Client: My target is a bacterial DUF2190 family protein: MKHQPFHFSDNRGVKKMSEIKSDFIENIENGKMNYGDVAGGRLRLYRGEIDLSEKTVAAGDTVKMLILPEKGKVVSRRFGATVSLGTSTVSVGDGTTAQKYRAVAVKTDSTPEELLSPDAEACGETYVLTVATANLPTAGKIWIDALVADV

My starting design is a 90-residue minibinder: GSSSYPEKKIEIDPSLSFEENMDRLAEEIEEARENGIYEIDIDLEGLLEALRQMDPETRKRVLDKFREKSPDGDPALIVKAIDQELKASQ

This is the structural model for those sequences.
């Protein structure tokens, strides 16, 4: 009759996974933002961003970062952080395939990281982070940028 | 556009030289990102029209200069998009 409730209780760490939302997503959901005019001949830069001092992101959480308009070709996708994310690991996916745009890995430098471009005619993409291994820091910012061309 | 919608539109100013427009574009993008603007909308066709009027050597020089403002940043990616569209329209 082995009973170690202290260790088991301390490691009961059944953590409710949460979906964290970037400022971009909150603006769309709260009706404070629509996409600009999507007439041809424009180049659009979009950013989904989270201030880690304002939103806690724990291991096991997903982070809905950015939803792009259906029209326009996605030319570039970048992932960045203003601080090292330490030992935390981050993958970038579309909400269905967690590593579609970035395999799970640490992010310890502040250089913008170009993401994978798996689809030749990419339009209307969504970017969701999956965080594992450790909680993200509680300072700094993380972001996804996308460049969309509509000629 | 009002202050409650975080969008920045950048147009090409025909009274400025191309280099002046590119300097302004880089500055406006950096400022927009610092101010939490989540959508930046750039007149791509205006950029392409101006570039098509240049000889190839001049076009390369001005694009290289713009790319070098931030080789890891937005200027380099914008040049990549411009190059793709110029090639498609040749």
């Amino acid at each position: 009759m082995k009973h170690q409730p202290f260790h088991f209780s301390d490691n009961r760490g059944v953590k409710k996974m949460s979906e964290i939302k970037s400022d971009f997503i909150e603006n769309i959901e709260n009706g404070k933002m629509n996409y600009g005019d999507v007439a041809g001949g424009r180049l659009r830069l979009y950013r989904g961003e989270i201030d880690l001092s304002e939103k806690t992101v724990a291991a096991g959480d997903t982070v809905k970062m950015l939803i792009l308009p259906e029209k326009g070709k996605v030319v570039s996708r970048r992932f960045g952080a203003t601080v090292s994310l330490g030992t935390s690991t981050v993958s970038v996916g579309d909400g269905t395939t967690a590593q579609k745009y970035r395999a799970v890995a640490v992010k310890t430098d502040s250089t913008p990281e170009e993401l994978l471009s798996p689809d030749a005619e990419a339009c209307g993409e969504t970017y969701v982070l999956t965080v594992a291994t450790a909680n993200l820091p509680t300072a700094g910012k993380i972001w996804i940028d996308a460049l969309v061309a509509d000629v | 556009g009002s202050s409650s919608y975080p969008e920045k539109k950048i147009e090409i100013d025909p009274s400025l030289s191309f280099e002046e427009n590119m300097d302004r574009l880089a500055e406006e993008i950096e400022e927009a990102r610092e101010n939490g603007i989540y959508e930046i909308d750039i007149d791509l066709e205006g950029l392409l029209e101006a570039l098509r009027q240049m000889d190839p050597e001049t076009r390369k020089r001005v694009l290289d200069k713009f790319r070098e403002k931030s080789p890891d940043g937005d200027p380099a990616l914008i040049v990549k998009a411009i190059d793709q569209e110029l090639k498609a329209s040749q």

Where does it sit?

Consultant: The structures and binding changes we discuss all come from a computational model, not from measurement. The binder's second strand and flanking residues, Tyr38 to Glu45, pair backbone to backbone with the target strand running from Gly41 to Arg47. Binder carboxylates meet target Arg42 and Arg44, while hydrophobic side chains cover target Leu43 and Leu45. The binder's fourth helix lies across target Ser76, Arg78, Leu147 and Val151. Each variant is compared with the baseline, the best design so far.

Client: Binder Leu77, in the fourth helix, rests against target Ser76, Arg78 and Leu147. Does L77M cost us anything in binding?

Consultant: Yes, a large loss is predicted, and the variant has no reliable bound arrangement. The contacts don't explain why such a conservative substitution does so much here.

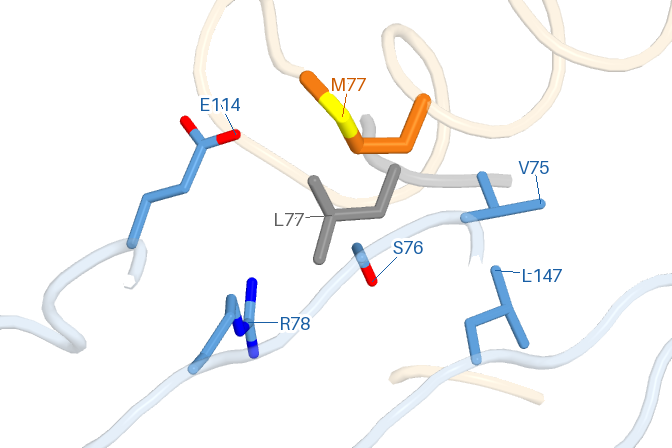
L77M near target Ser76, Arg78 and Leu147, with the old side chain gray, the new one orange and target residues blue. Dashes in these pictures mark polar contacts in a single prediction; some don't hold up in repeat predictions, and the text doesn't count them.

Client: Binder Asp43, on the second strand, forms a salt bridge with target Arg42. Can I order D43L without worrying about losing binding?

Consultant: No, predicted binding drops sharply, and the binder can't be placed with confidence. Leucine cannot pair with arginine's charge, so losing the bridge is a plausible cause.

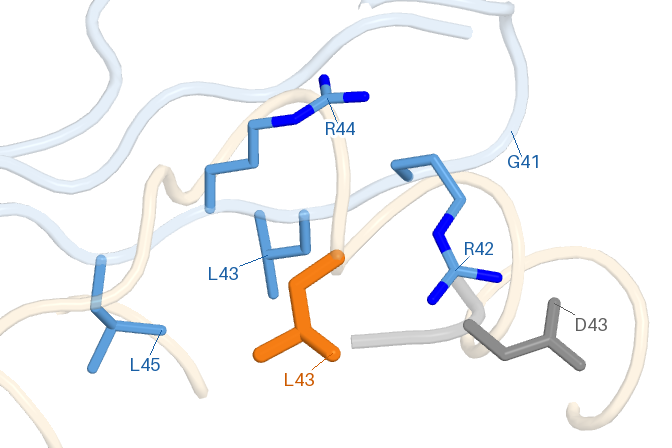
D43L overlaid on the baseline pose, near target Arg42 and Arg44.

Client: Binder Ile29, in the first helix, touches target Leu45. In the fourth, Leu77 covers its patch around target Leu147, and Glu85 meets target Val151. Would I29L, L77V and E85S together hurt how this binder sticks?

Consultant: Yes, they're predicted to hurt badly, leaving no convincing complex. Valine and serine are shorter and less favorable in helices, which may matter, but no single substitution can be blamed.

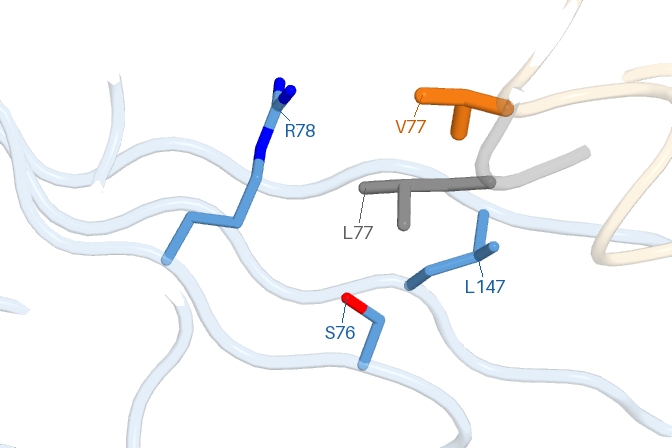
L77V overlaid on the baseline pose, with target Ser76, Arg78 and Leu147.

Client: Binder Tyr38, in the loop before the second strand, hydrogen-bonds to target Asp23 and leans on target Asp23, Arg47 and Glu49. Would the Y38Q variant bind less well than the baseline?

Consultant: No, it's expected to bind better. Gln38 keeps the bond to target Asp23 and the backbone pairing with Arg47, adds a hydrogen bond to Asn27, and contacts Phe24. An amide both donates and accepts hydrogen bonds, which probably suits this polar spot. Y38Q enters the baseline.

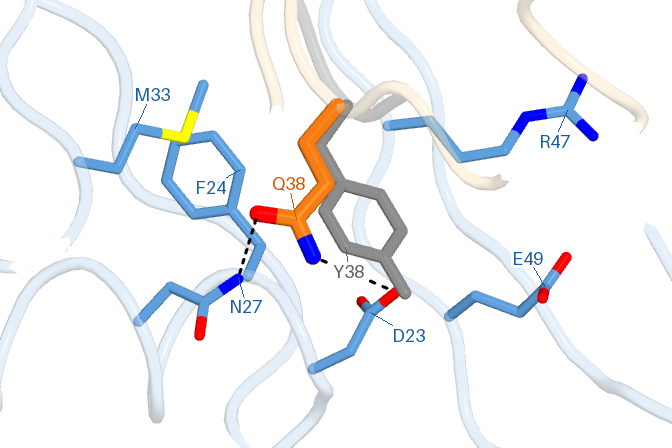
Y38Q among target Asp23, Phe24, Asn27 and Arg47.

Client: On the binder's second strand, Glu39 touches and hydrogen-bonds to target Tyr46, and Ile42 pairs with the backbone of target Leu43. Binder Leu77 still meets target Ser76, Arg78 and Leu147. How would you describe the impact of E39L, I42F and L77H?

Consultant: Strongly negative, the prediction says, with no dependable placement. Phenylalanine might crowd the paired strands, or histidine might be too polar beside target Leu147. This variant can't separate those possibilities.

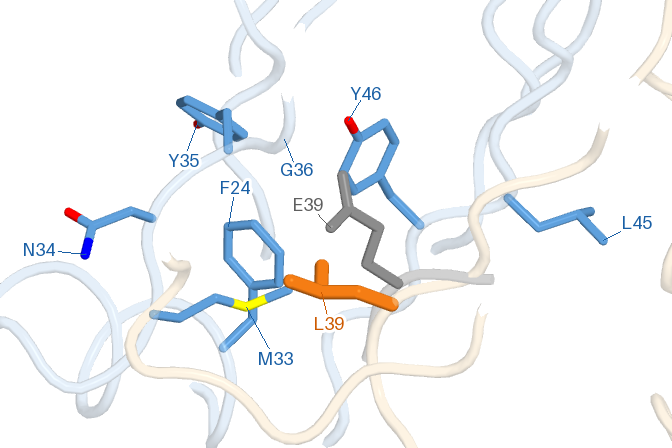
E39L overlaid on the baseline pose, near target Met33 and Tyr46.

Client: Binder Asp74, in the fourth helix, forms a salt bridge with target Arg78 but lies near the like charge of target Asp145. Binder Glu39 and Leu77 sit as before. Does combining E39L, D74T and L77M cost us binding?

Consultant: No, it gains predicted binding, and all three join the baseline. Leu39 lies against target Arg44 and Tyr46, Thr74 hydrogen-bonds to target Arg78, and Met77 keeps leucine's partners. Binder Lys9 also gains a salt bridge to target Asp37. Added packing and less charge repulsion may both help. Notice that L77M fares badly alone, so its effect seems to depend on its surroundings.

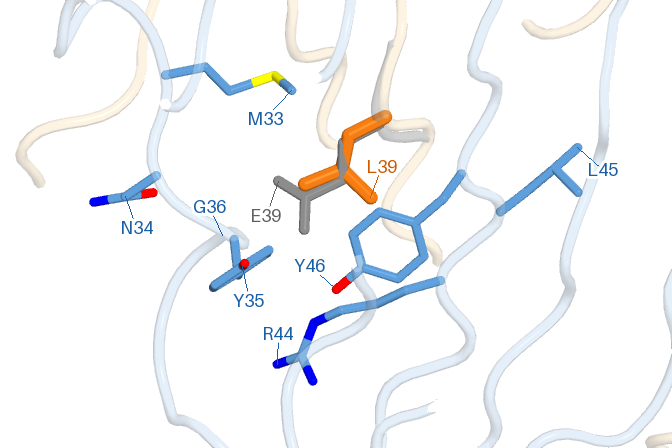
E39L beside target Arg44 and Tyr46.

Client: Binder Pro6, in an early loop, has no steady contact, and Gln84, in the fourth helix, only grazes target Val75. Binder Gln38 bonds to target Asp23 and Asn27. Can I order P6G, Q38N and Q84E without worrying about binding?

Consultant: Yes, predicted binding holds about steady, though the baseline stays as it is. Asn38 keeps both hydrogen bonds and adds one to the backbone of target Arg47. Gly6 and Glu84 merely brush target Met33 and Val75, respectively. The largely preserved contacts may explain the tie.

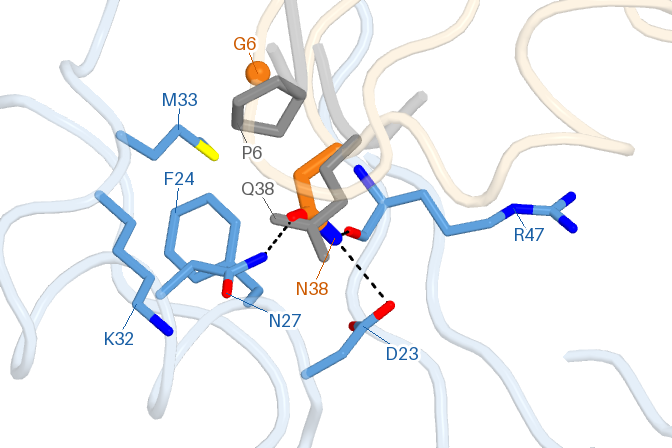
Q38N and P6G with target Asp23, Asn27, Met33 and Arg47.

Client: Binder Lys9, on the first strand, pairs with target Asp37 and touches target Arg42, which forms a salt bridge with binder Glu11. Binder Leu39 covers target Arg44 and Tyr46. Would K9Y, E11K and L39Q hurt?

Consultant: Yes, they're predicted to weaken binding. Tyr9 hardly reaches target Gly41, and Lys11 has no steady partner. Gln39 still touches target Tyr46 and bonds to the backbone of target Asn34. Both salt bridges disappear, as does the one from binder Asp41 to target Arg42, so poorer charge matching is the likely reason.

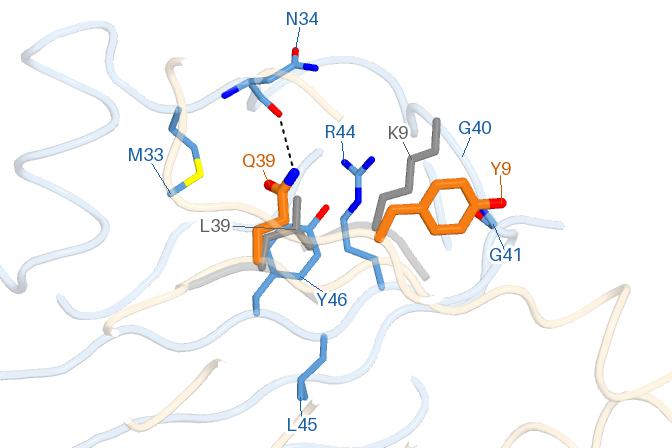
L39Q and K9Y with target Asn34, Gly41 and Tyr46.

Client: Binder Leu47, in the second helix, makes no steady target contact. Binder Gln38 still bonds to target Asp23 and Asn27, and Gln84 skims target Val75. Would a variant with Q38N, L47I and Q84E bind less well than the baseline?

Consultant: No, it's predicted to bind better, and all three carry forward. Asn38 again adds a bond to the backbone of target Arg47, Glu84 stays marginal, and Ile47 has no steady contact. Binder Ile42 now nestles against target Leu43. The earlier tie shares Q38N and Q84E, so the difference lies in L47I or in keeping Pro6. An indirect packing adjustment is possible, but the contacts don't settle it.

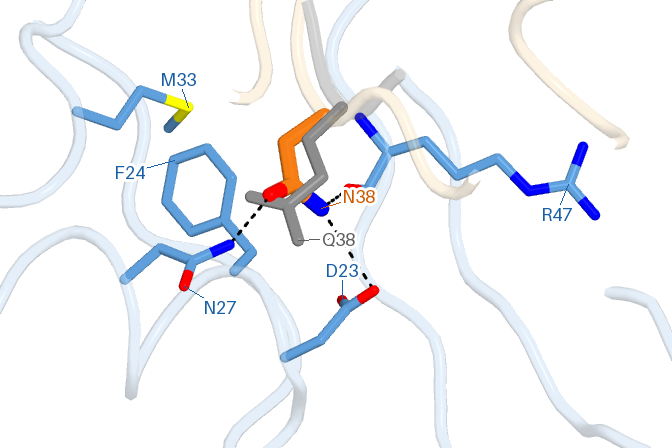
Q38N with target Asp23, Phe24, Asn27 and Arg47.

Client: Beyond Asn38 and its hydrogen bonds, binder Ile40 rests on target Leu45, and binder Leu44 on target Arg42 and Leu43. How would you describe the impact of N38W, I40V and L44I?

Consultant: Very negative, by the prediction. Backbone pairing survives at all three positions, and Ile44 keeps its neighbors. But Trp38 touches target Asp23 and Asn27 without hydrogen-bonding to them, and Val40 loses the packing against target Leu45. Strand pairing apparently needs support from the side chains.

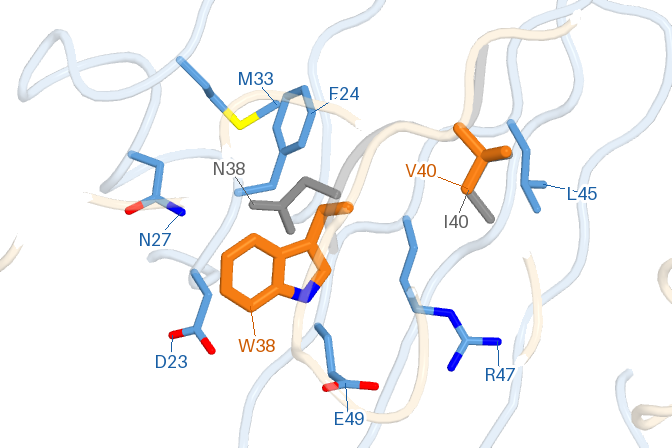
N38W and I40V with target Asp23, Asn27, Leu45 and Arg47.

Client: Binder Ile42 meets target Leu43 through both backbone bonds and packing. Does I42K cost us anything?

Consultant: Yes, predicted binding falls steeply, and no trustworthy complex emerges. This substitution stands alone, so the position clearly matters. Lysine probably brings a charge into a hydrophobic seam where it is poorly solvated.

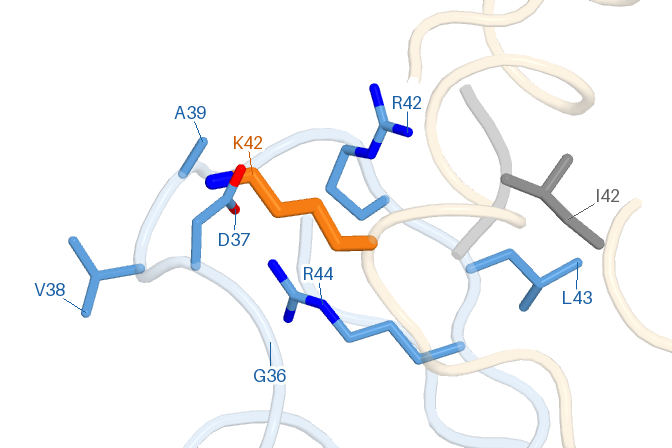
I42K overlaid on the baseline pose, near target Arg42, Leu43 and Arg44.

Client: Binder Pro6 now touches target Lys32 and Met33, while Glu7 brushes target Met33 and Asn34. Binder Ile40 pairs with and covers target Leu45. Can I safely order P6E, E7Q and I40D?

Consultant: No, expect much weaker binding, with the binder's position left uncertain. A carboxylate against target Leu45 is the natural suspect, although the other two substitutions may contribute.

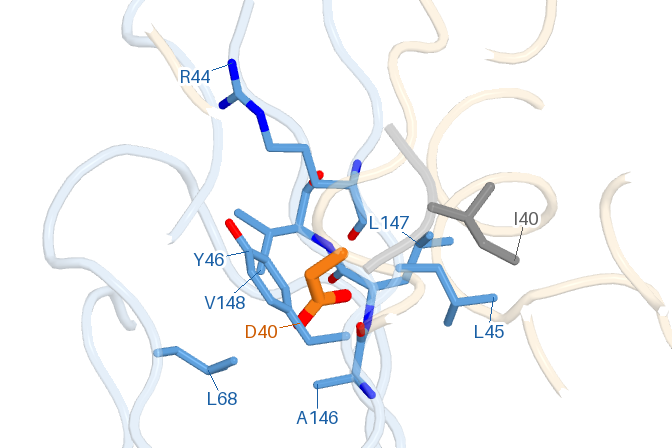
I40D overlaid on the baseline pose, near target Leu45 and Leu147.

Client: Binder Ile10, on the first strand, just reaches target Arg42. In the fourth helix, Ile78 sits against target Leu43 and Glu84 grazes target Val75. Would I10E, I78A and E84V hurt how it sticks?

Consultant: Yes, they're predicted to hurt severely, and there is no credible docked structure. Alanine may leave a gap over target Leu43, and glutamate at position 10 might disturb the binder's own fold. Neither effect is isolated.

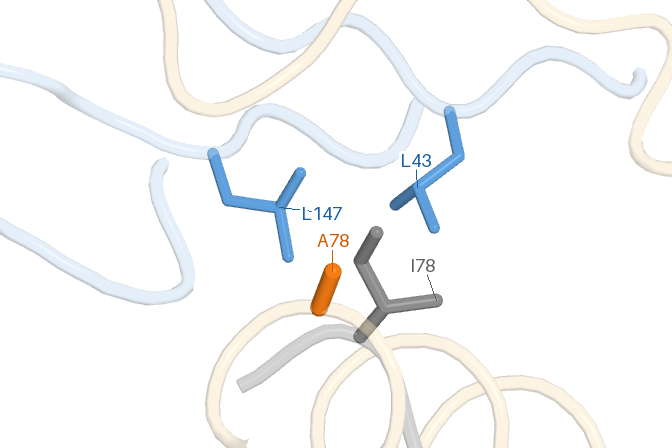
I78A overlaid on the baseline pose, with target Leu43 and Leu147.

Client: Along that binder helix, Met77 contacts target Ser76, Arg78 and Leu147, Ala81 contacts target Leu43, and Glu85 contacts target Val151. Would the variant with M77L, A81L and E85N bind less well than the baseline?

Consultant: Yes, less well in the model. Leu81 adds contact with target Val75 and Asn85 keeps target Val151, but Leu77 misses target Leu147. The salt bridge from binder Lys9 to target Asp37 also goes. Since Leu77 reaches Leu147 in the starting design, the extra bulk at position 81 may be shifting the helix.

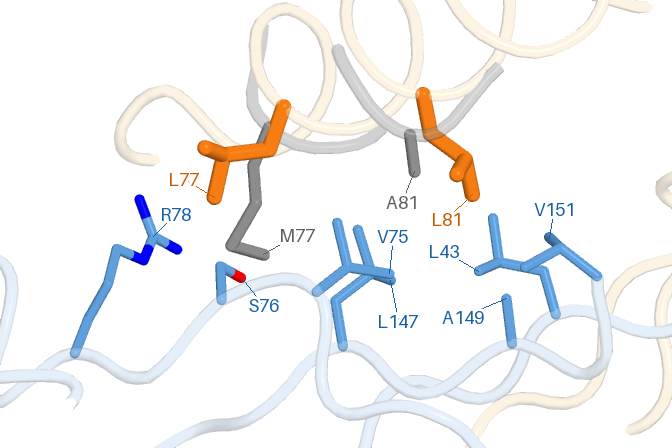
M77L and A81L with target Leu43, Val75, Arg78 and Leu147.

Client: Binder Glu7 lies lightly by target Met33 and Asn34, Ile42 holds target Leu43, and Met77 spans target Ser76, Arg78 and Leu147. What is the impact of E7R, I42L and M77S?

Consultant: Heavily negative for predicted binding, with no well-defined complex. Serine is probably too small and polar to replace methionine's packing, and leucine's different branching may matter at position 42. Their shares are unknown.

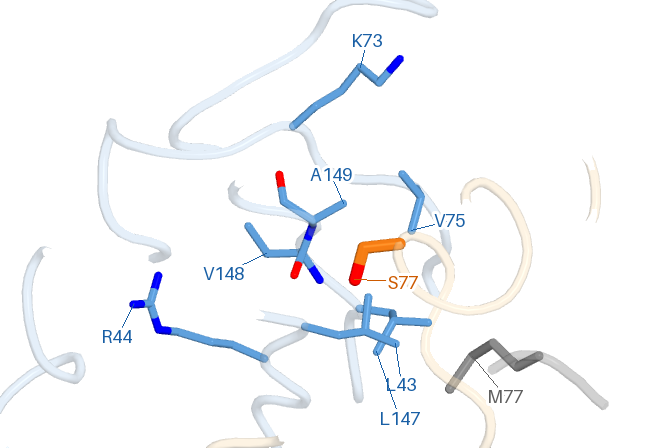
M77S overlaid on the baseline pose, near target Leu43, Val75 and Leu147.

Client: Binder Arg33, in the first helix, touches target Arg47 despite their like charges. Binder Asp41 forms salt bridges with target Arg42 and Arg44, and Glu45 pairs with the backbone of target Gly41. Do R33K, D41T and E45S cost us binding?

Consultant: Yes, the computed loss is large. Lys33 gains a salt bridge to target Asp145, but Thr41 and Ser45 make only glancing contacts, and binder Lys9 and Glu11 lose their bridges too. Removing two acids beside the target's arginines probably loosens this whole network.

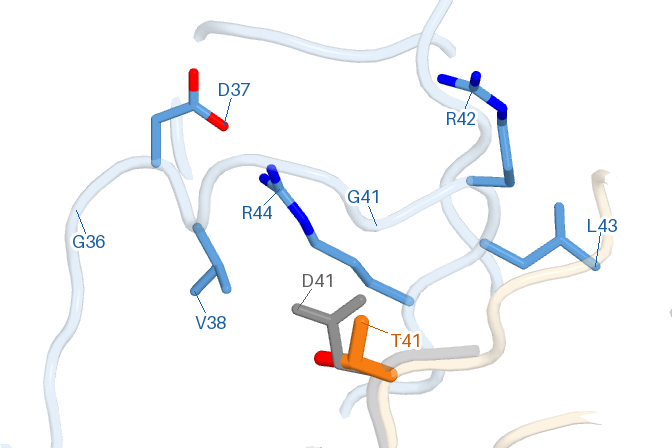
D41T with target Asp37, Arg42 and Arg44.

Client: Binder Pro6 rests on target Lys32 and Met33, Glu7 skims target Met33 and Asn34, and Ile42 lies against target Leu43. Can I order P6K, E7L and I42M without worrying about losing binding?

Consultant: Yes, binding is expected to stay about level, so the baseline stands. Lys6 makes a backbone bond with target Lys32, and Leu7 stays peripheral. Met42 preserves the pairing and packing with target Leu43 and adds a backbone hydrogen bond to target Arg42. Methionine is flexible and uncharged, which may be why it fits where lysine doesn't.

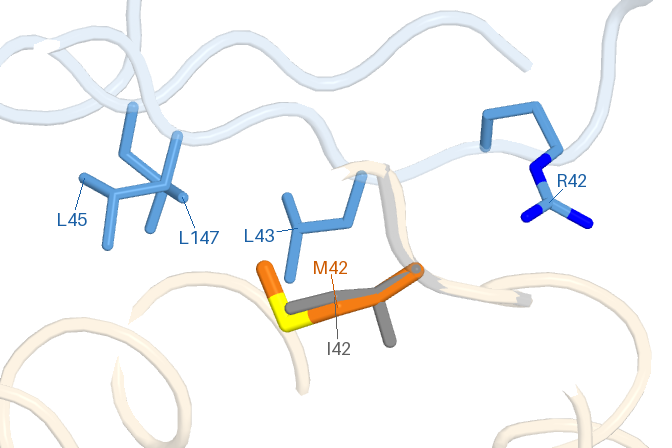
I42M with target Arg42, Leu43, Leu45 and Leu147.

Client: Which design comes out best overall?

Consultant: The one carrying Y38N, E39L, L47I, D74T, L77M and Q84E. It has a confidently modelled interface and is predicted to bind far better than the start.

Its sequence is: GSSSYPEKKIEIDPSLSFEENMDRLAEEIEEARENGINLIDIDLEGILEALRQMDPETRKRVLDKFREKSPDGTPAMIVKAIDEELKASQ

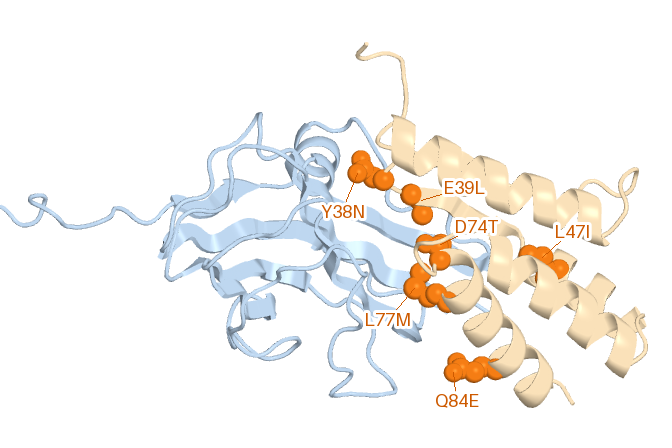
The final complex, with the target pale blue, the binder pale orange and side chains that differ from the start as orange spheres.

Client: So what does this target want from a binder?

Consultant: The predictions favor a strand paired along target Gly41 to Arg47, with hydrophobic side chains over target Leu43 and Leu45. On the binder, that means isoleucine at 40, isoleucine or methionine at 42, and support from Leu44, Ile78 and a small Ala81. They also favor acids at binder positions 11, 41 and 43, near target Arg42 and Arg44, and an amide at 38 for target Asp23 and Asn27. Binder Leu39, Thr74 and Met77 are favored as a set, supplying packing and a neutral hydrogen bond to target Arg78.

They argue against charge at binder position 42 and probably 40, against removing those acids, and against large aromatics at 38 or small or polar residues at 77. Much of that evidence comes from combined substitutions, so the firmest lessons are to prefer an amide to tyrosine at 38, keep Asp43, and keep lysine out of position 42.